A binder for this site on a bacterial HicB-like antitoxin domain has to satisfy mixed chemistry. A helix presents greasy side chains among lysines and glutamates, while a neighbouring loop and strand offer backbone groups for hydrogen bonding. The problem is to cover the nonpolar surface without stranding the polar groups around it.

Target sequence: MAEPFPYRIVIRWSDEDSSYIAEVPELPGCMADGPTPEAATKEAKKAAQLWIEVAKKEKREIPEPIDKRRYSGKFVVRVPPELHRELDFEAKSQKVSLNRLVTLKLAS

Starting nanobody: QVQLQESGGGLVQAGGSLRLSCAASGNTFRIQYMGWYRQAPGKEREFVAGIYIGGDPFYADSVKGRFTISRDNAKNTVYLQMNSLKPEDTAVYYCAVYKLRRDGGGGFDDYWGQGTQVTVSS

Backbone model:
Amino acid sequence: MAEPFPYRIVIRWSDEDSSYIAEVPELPGCMADGPTPEAATKEAKKAAQLWIEVAKKEKREIPEPIDKRRYSGKFVVRVPPELHRELDFEAKSQKVSLNRLVTLKLAS
Amino acid sequence: QVQLQESGGGLVQAGGSLRLSCAASGNTFRIQYMGWYRQAPGKEREFVAGIYIGGDPFYADSVKGRFTISRDNAKNTVYLQMNSLKPEDTAVYYCAVYKLRRDGGGGFDDYWGQGTQVTVSS
Repeated sequence: MAEPFPYRIVIRWSDEDSSYIAEVPELPGCMADGPTPEAATKEAKKAAQLWIEVAKKEKREIPEPIDKRRYSGKFVVRVPPELHRELDFEAKSQKVSLNRLVTLKLAS
Repeated sequence: QVQLQESGGGLVQAGGSLRLSCAASGNTFRIQYMGWYRQAPGKEREFVAGIYIGGDPFYADSVKGRFTISRDNAKNTVYLQMNSLKPEDTAVYYCAVYKLRRDGGGGFDDYWGQGTQVTVSS
């Protein structure tokens, strides 16, 4: 019997890992990969079950789906190493934090 | 399957620090979760800290602010930096990894190390 999965799953391709990466934004750190978007999604749902089981053992609140709560403004991305170096250099050259620089670029 | 080797335990005075390491070997491709657990004599094993492959560590309330978990995915190694140690932190510390079952209907397989003793004297 399939259970509903109320959380979002975000898929991207990763050149570094040569695979599709699936993340569950509402469950920080929950991610998986696969050779296809479909496989990555399936693995991410399994990873979410693990995340929730650990949260229950720790007796902590399980996050509500993001559509039903305020956005935190925090998310994680993985970028090619060359881009990471360019962003770090540019942030230092402009004397701003990496967060500030990335925010300006995403807003354009 | 997966073999785990803990290191870094020992005897330390209250207020001191220790750093535990746990290296995973064998069939380690993309272990999803690594964590630290501890068991004091006569008590049940309890969760200390965990970290997923994507990061974002989390901790038991009793160790928040004092312990820091991190992992090196390239080395399949998890670390536990333990600061401001207290006598109640005395326990055998176990490393655990969880791998998702490949084609089953949910669940995961867990693998455990043999443990490393941490003793905090007053």

Numbering runs sequentially along each chain, without an antibody scheme. Every structure and outcome here is computed, and none is measured. Each trial is compared with the working design, the best so far, which changes only when a variant beats it.

## Trial 1: positions 32 and 108

Gln32 to Phe in CDR1, with Phe108 to Val in CDR3, is predicted to weaken binding. In the working design, Gln32 grazes target Met31 and Ala47, and Phe108 rests against target Leu50 and Glu53. The variant cannot be placed reliably, so its contacts are unknown. Valine may be too short to reach the helix, or the new ring at 32 too bulky.

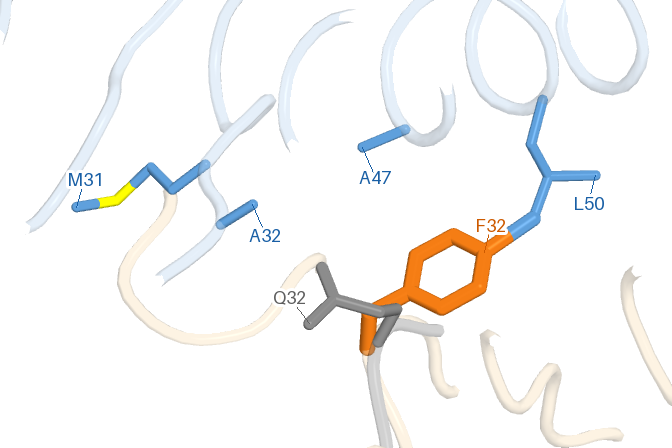
Gln32 to Phe near target Met31, Ala47 and Leu50, with the old side chain gray, the new one orange and target residues blue. Throughout, dashed lines are the polar contacts of just the one model drawn; the text counts only contacts that most of the models share.

## Trial 2: positions 32 and 104

Gln32 to Leu, with Gly104 to Trp in CDR3, gives a far poorer predicted binder. Gly104 originally just brushes target Lys46, and no dependable complex emerges for the variant. Tryptophan may restrict a flexible loop, while leucine, like phenylalanine, removes the hydrogen-bonding amide at 32.

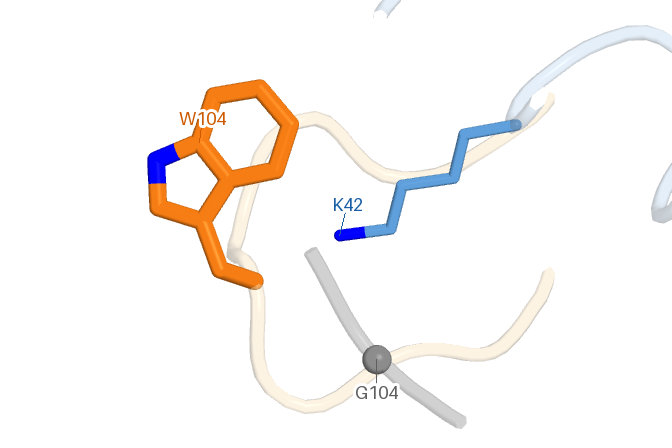
Gly104 to Trp near target Lys42, with the variant laid onto the earlier pose.

## Trial 3: positions 52 and 102

With Tyr52 to Leu in CDR2 and Arg102 to Asn in CDR3, predicted affinity decreases sharply. Tyr52 lies against target Gly29 and Trp51 and hydrogen bonds to the Trp51 backbone, whereas Arg102 only skims target Lys46. The variant's placement is uncertain, but the loss of the well-engaged ring is the likelier cause.

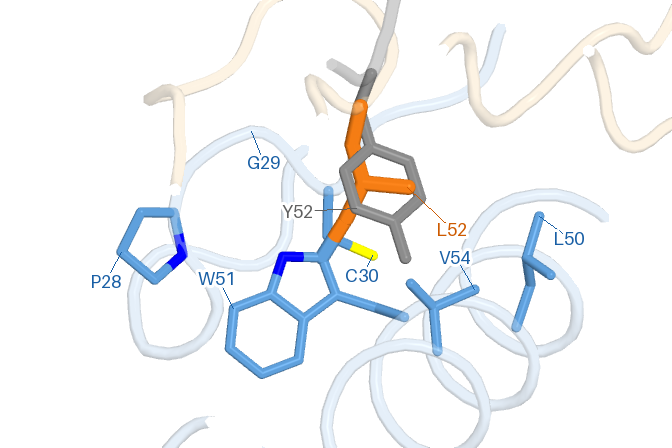
Tyr52 to Leu beside target Gly29, Trp51 and Val54.

## Trial 4: positions 58 and 98

Phe58 to Leu in CDR2, with Tyr98 to Phe in CDR3, leaves predicted binding about the same. Leu58 keeps the old contact with target Arg60 but loses target Val54. Phe98 retains target Leu50 and adds Val54 and Lys57, and binder Tyr33 gains a hydrogen bond to target Glu58. Gains and losses may cancel, and neither substitution is kept.

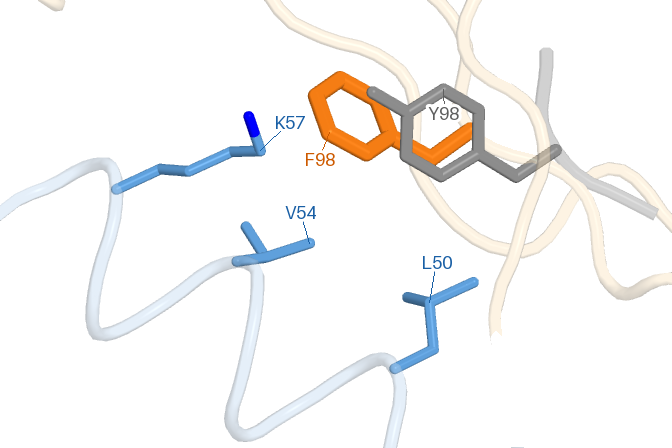
Tyr98 to Phe beside target Leu50, Val54 and Lys57.

## Trial 5: positions 53 and 54

Ile53 to Met and Gly54 to Val, both in CDR2, come out behind in the prediction. Binder Ile53 normally contacts target Met31, and binder Gly54 makes a backbone-to-backbone hydrogen bond with target Gly29. The variant finds no convincing position. Such a close backbone approach plausibly leaves little room for a branched side chain, although methionine may share the blame.

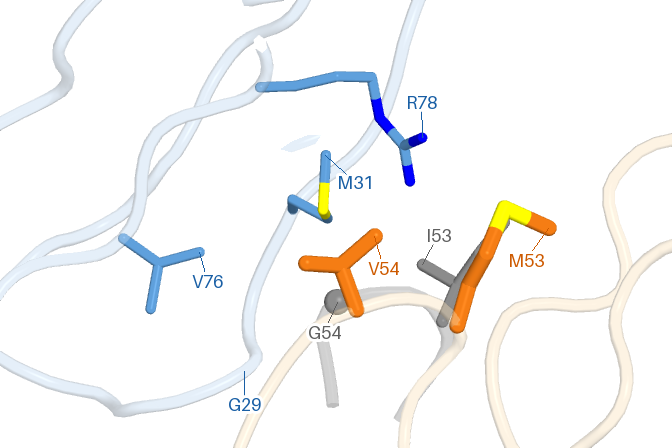
Gly54 to Val and Ile53 to Met near target Gly29 and Met31, with the variant laid onto the earlier pose.

## Trial 6: positions 33 and 52

Tyr33 to Leu in CDR1, together with Tyr52 to Leu, is predicted to diminish binding greatly. These binder rings cover target Val54 and the Gly29 and Trp51 patch, respectively, and without them the model settles on no clear complex. Leucine is hydrophobic too, but probably cannot replace a broad, flat aromatic face.

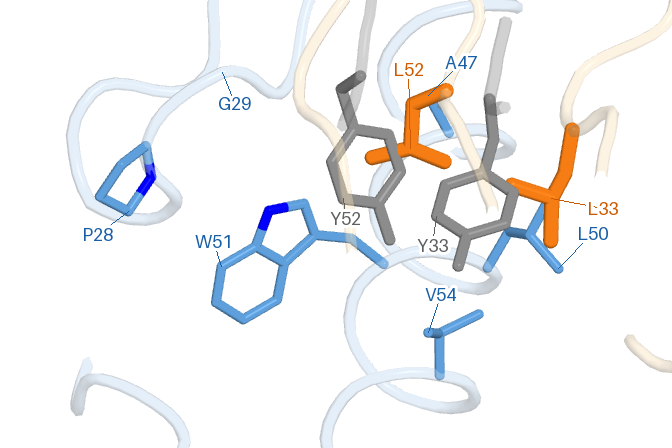
Tyr52 to Leu and Tyr33 to Leu near target Gly29, Trp51 and Val54.

## Trial 7: positions 52 and 58

Tyr52 to Phe, with Phe58 to Ser, makes a better predicted binder. Phe52 gives up the hydrogen bond but keeps target Gly29 and Trp51 and adds Val54, suggesting that the ring matters more than the hydroxyl. Ser58 leaves target Val54 and only lightly meets target Glu58 and Arg60.

Binder Tyr33 again bonds to target Glu58, perhaps because the ring at binder position 58 is gone, though that bond brought no net gain in trial 4. Both substitutions enter the working design.

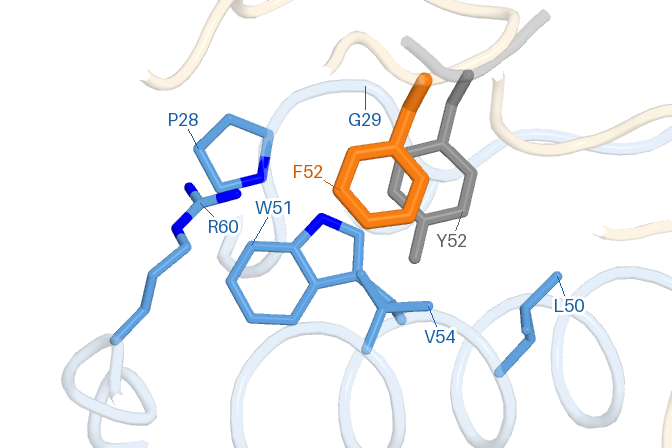
Tyr52 to Phe among target Gly29, Trp51, Val54 and Arg60.

## Trial 8: positions 56 and 108

Asp56 to Gly in CDR2, with Phe108 to Tyr, is predicted to strengthen binding. Asp56 had been touching target Pro28 and forming a salt bridge with target Arg60, and glycine leaves only glancing contact there. Tyr108 stays on target Leu50 and trades contact with Glu53 for a hydrogen bond to Lys57. Binder Gln32 also gains a bond to the target Met31 backbone.

Tyrosine seems suited to a greasy patch with a charged rim, but the credit cannot be divided. Both substitutions are carried forward.

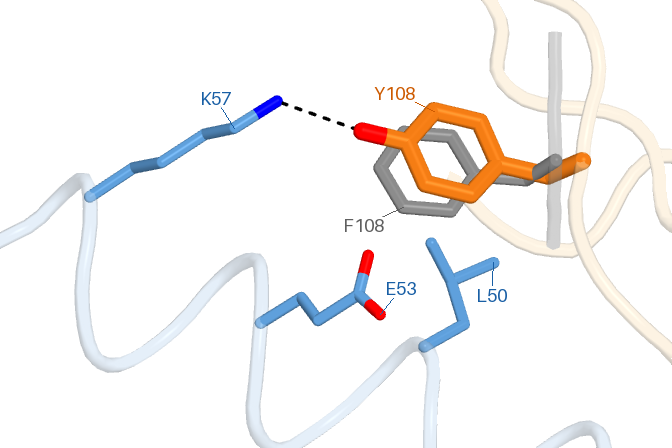
Phe108 to Tyr beside target Leu50, Glu53 and Lys57.

## Trial 9: positions 100 and 108

Predicted affinity decreases with Leu100 to Val and Tyr108 to Leu, both in CDR3. The shorter Val100 keeps target Lys46 and Leu50 but loses Ala47. Leu108 still touches the helix but cannot hydrogen bond to target Lys57.

Elsewhere, binder Gln32 and Ser58 lose hydrogen bonds and Tyr98 leaves target Leu50. New links from binder Arg30 to target Asp33 and from binder Tyr37 to target Glu58 apparently do not compensate.

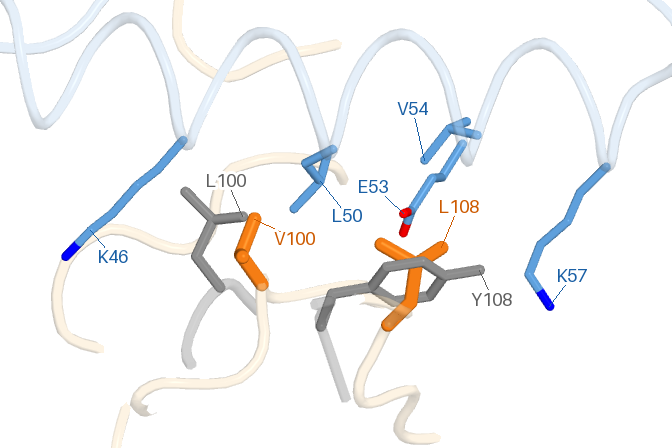
Tyr108 to Leu and Leu100 to Val near target Lys46, Leu50 and Lys57, with the old binder laid onto the new pose.

## Trial 10: positions 33 and 103

Tyr33 to Phe, with Asp103 to Gln in CDR3, yields a poorer predicted binder. Phe33 still covers target Val54 but has no hydroxyl to offer target Glu58. Gln103 loses the aspartate's faint contact with target Lys46. The missing hydrogen bond is the simpler explanation, although removing a negative charge near lysine could contribute.

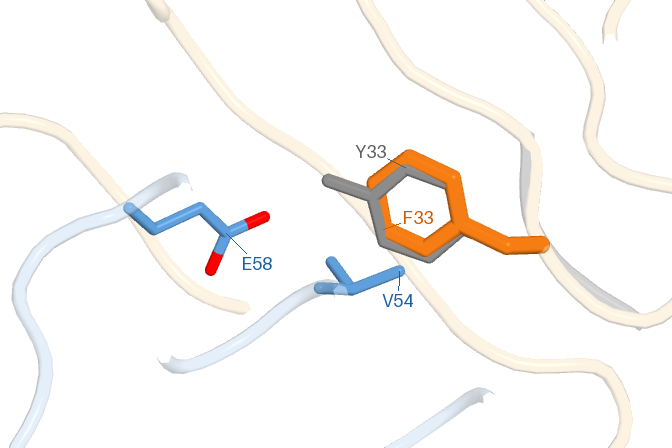
Tyr33 to Phe beside target Val54 and Glu58.

## Trial 11: positions 33 and 56

Tyr33 to Ile and Gly56 to Ser come out far behind in the prediction. Ile33 touches target Leu50 and Val54 but drops the bond to Glu58, and Ser56 settles against target Pro28. Binder Tyr37 picks up target Glu58, yet Gln32 and Ser58 lose their hydrogen bonds and Phe52 slips off target Val54. Losing both ring and hydroxyl at 33 may unsettle its neighbours.

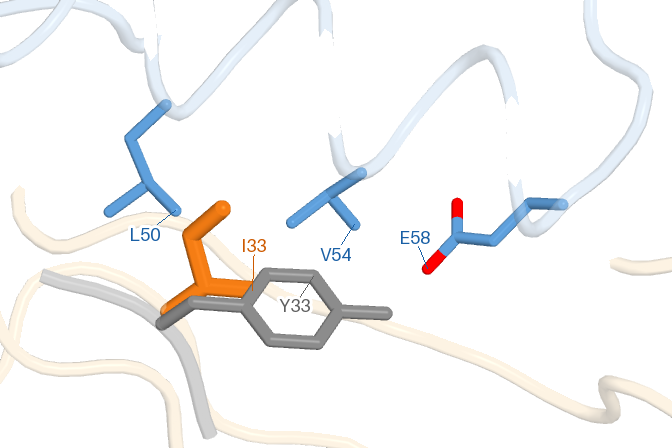
Tyr33 to Ile beside target Leu50, Val54 and Glu58.

## Trial 12: positions 100 and 108

Leu100 to Gln, with Tyr108 to Glu, is predicted to diminish binding. Gln100 hydrogen bonds to the side chain and backbone of target Glu43 but abandons Ala47 and Leu50. Glu108 forms a salt bridge with target Lys57 while approaching the like charge of Glu53, and binder Gln32 loses its backbone partner. Exposed polar bonds compete with water, so they may not repay the lost hydrophobic cover.

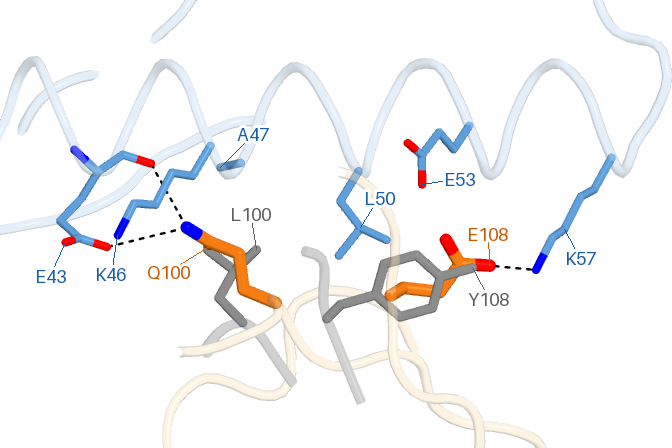
Leu100 to Gln and Tyr108 to Glu near target Glu43, Leu50, Glu53 and Lys57.

## Trial 13: positions 30 and 53

Arg30 to Glu in CDR1, with Ile53 to Val, is predicted to boost binding. Glu30 forfeits the arginine's salt bridge with target Glu43 and finds no lasting partner. Val53 sits against target Met31, which the isoleucine had come to touch only lightly.

Binder Phe29 now spreads over target Ile21, Met31 and Ala32. This added nonpolar contact may explain the gain, though which substitution permits it is unclear. Both join the working design.

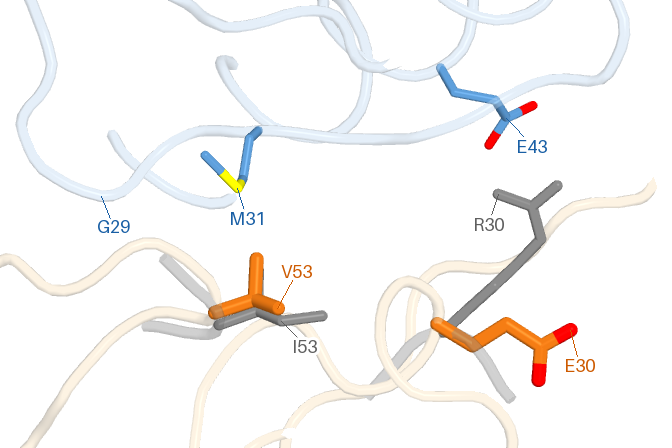
Ile53 to Val and Arg30 to Glu near target Gly29, Met31 and Glu43.

## Trial 14: positions 54 and 98

Gly54 to Leu, with Tyr98 to His, makes a much poorer predicted binder. The working design uses Gly54 for the backbone bond to target Gly29, and Tyr98 to cover target Leu50 and Val54. The variant has no trustworthy placement. Leucine may crowd the backbone pairing, and the smaller, more polar histidine may suit the greasy helix less well.

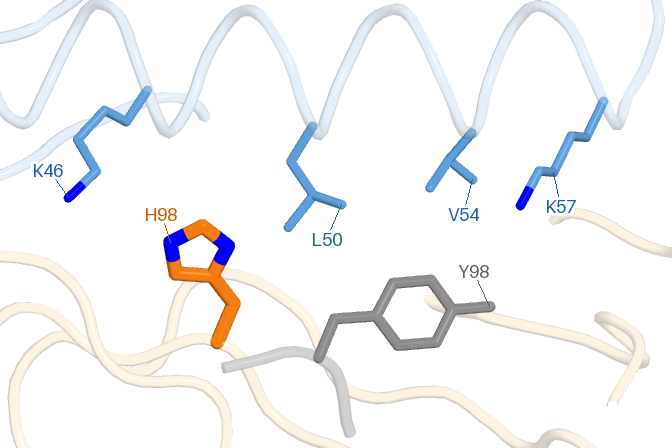
Tyr98 to His near target Leu50, Val54 and Lys57.

## Trial 15: positions 52 and 100

Predicted affinity decreases steeply with Phe52 to Leu and Leu100 to Tyr. Phe52 had nestled among target Gly29, Trp51, Val54 and Arg60, and Leu100 against target Lys46 and Ala47. The new arrangement is unresolved. Tyrosine may be too large at 100, but Leu52 has now accompanied a large setback with three different partners, which points to the missing ring.

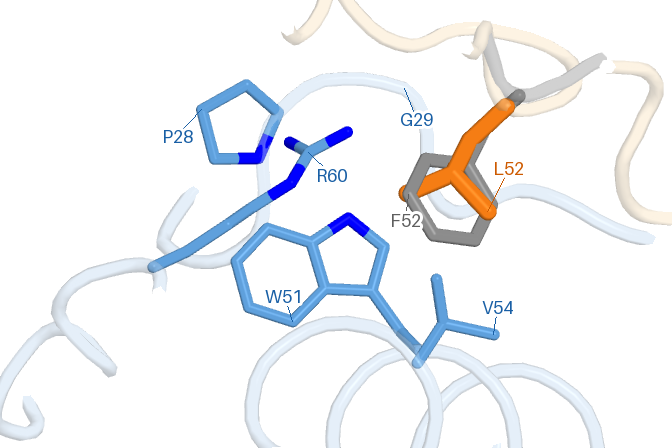
Phe52 to Leu near target Gly29, Trp51, Val54 and Arg60, with the variant laid onto the earlier pose.

## Trial 16: positions 55 and 101

Gly55 to Leu in CDR2, with Arg101 to Tyr in CDR3, is predicted to weaken binding severely. Gly55 skirts target Pro28 and Gly29, and the Arg101 backbone hydrogen bonds to target Lys46. The variant docks in no reliable way. Tyrosine could in principle keep a backbone bond, so crowding at 55 is plausible but unproven.

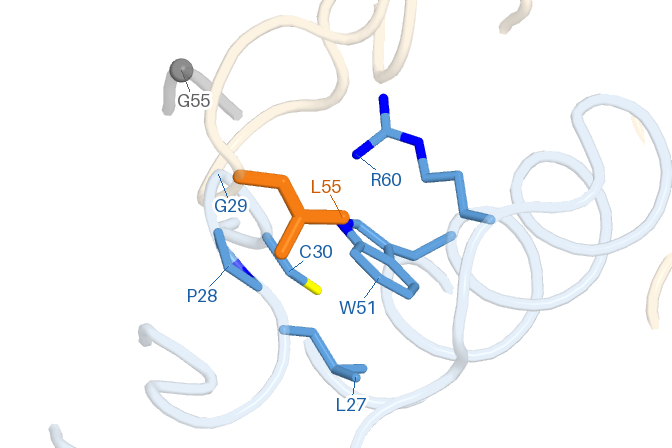
Gly55 to Leu near target Pro28, Gly29 and Trp51, with the variant laid onto the earlier pose.

## Trial 17: positions 29 and 58

Phe29 to Ser in CDR1, with Ser58 to Tyr, comes out well behind in the prediction. Binder Phe29 had covered target Ile21, Met31, Ala32 and Asp33, while Ser58 bonded to target Glu58 and touched Arg60. No credible complex results. Serine cannot supply that cover, and tyrosine may crowd its site, although earlier designs accommodated a ring there.

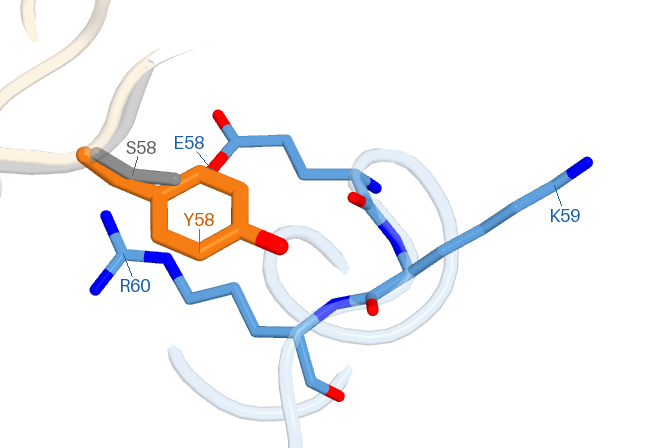
Ser58 to Tyr near target Glu58, Lys59 and Arg60, with the variant laid onto the earlier pose.

## The resulting design

The best design comes from trial 13 and is a far better predicted binder than the start, with a confidently modelled interface. It carries Arg30 to Glu, Tyr52 to Phe, Ile53 to Val, Asp56 to Gly, Phe58 to Ser and Phe108 to Tyr.

Final sequence: QVQLQESGGGLVQAGGSLRLSCAASGNTFEIQYMGWYRQAPGKEREFVAGIFVGGGPSYADSVKGRFTISRDNAKNTVYLQMNSLKPEDTAVYYCAVYKLRRDGGGGYDDYWGQGTQVTVSS

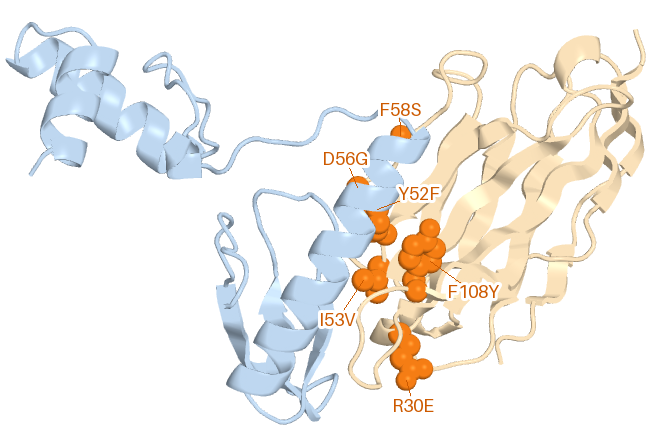
The final complex, with the target pale blue, the binder pale orange and side chains that differ from the start as orange spheres.

## What this target asks of a binder

Since substitutions came in pairs, each preference is an inference. The predictions favor aromatic cover: binder Phe52 against target Trp51, Phe29 on the strand around target Met31, and Tyr98 over target Leu50 and Val54. At the charged rim they favor tyrosines, with binder Tyr33 reaching target Glu58 and Tyr108 reaching target Lys57.

Between these rings, they favor binder Leu100 against the helix and Gln32 bonded to the target Met31 backbone. The rest of the CDR2 contact surface does best compact, with valine at 53, glycines at 54 to 56 and serine at 58. They disfavor bulk at 54 and 55, aliphatic replacements for the rings, and polar bonds bought at the cost of hydrophobic contact.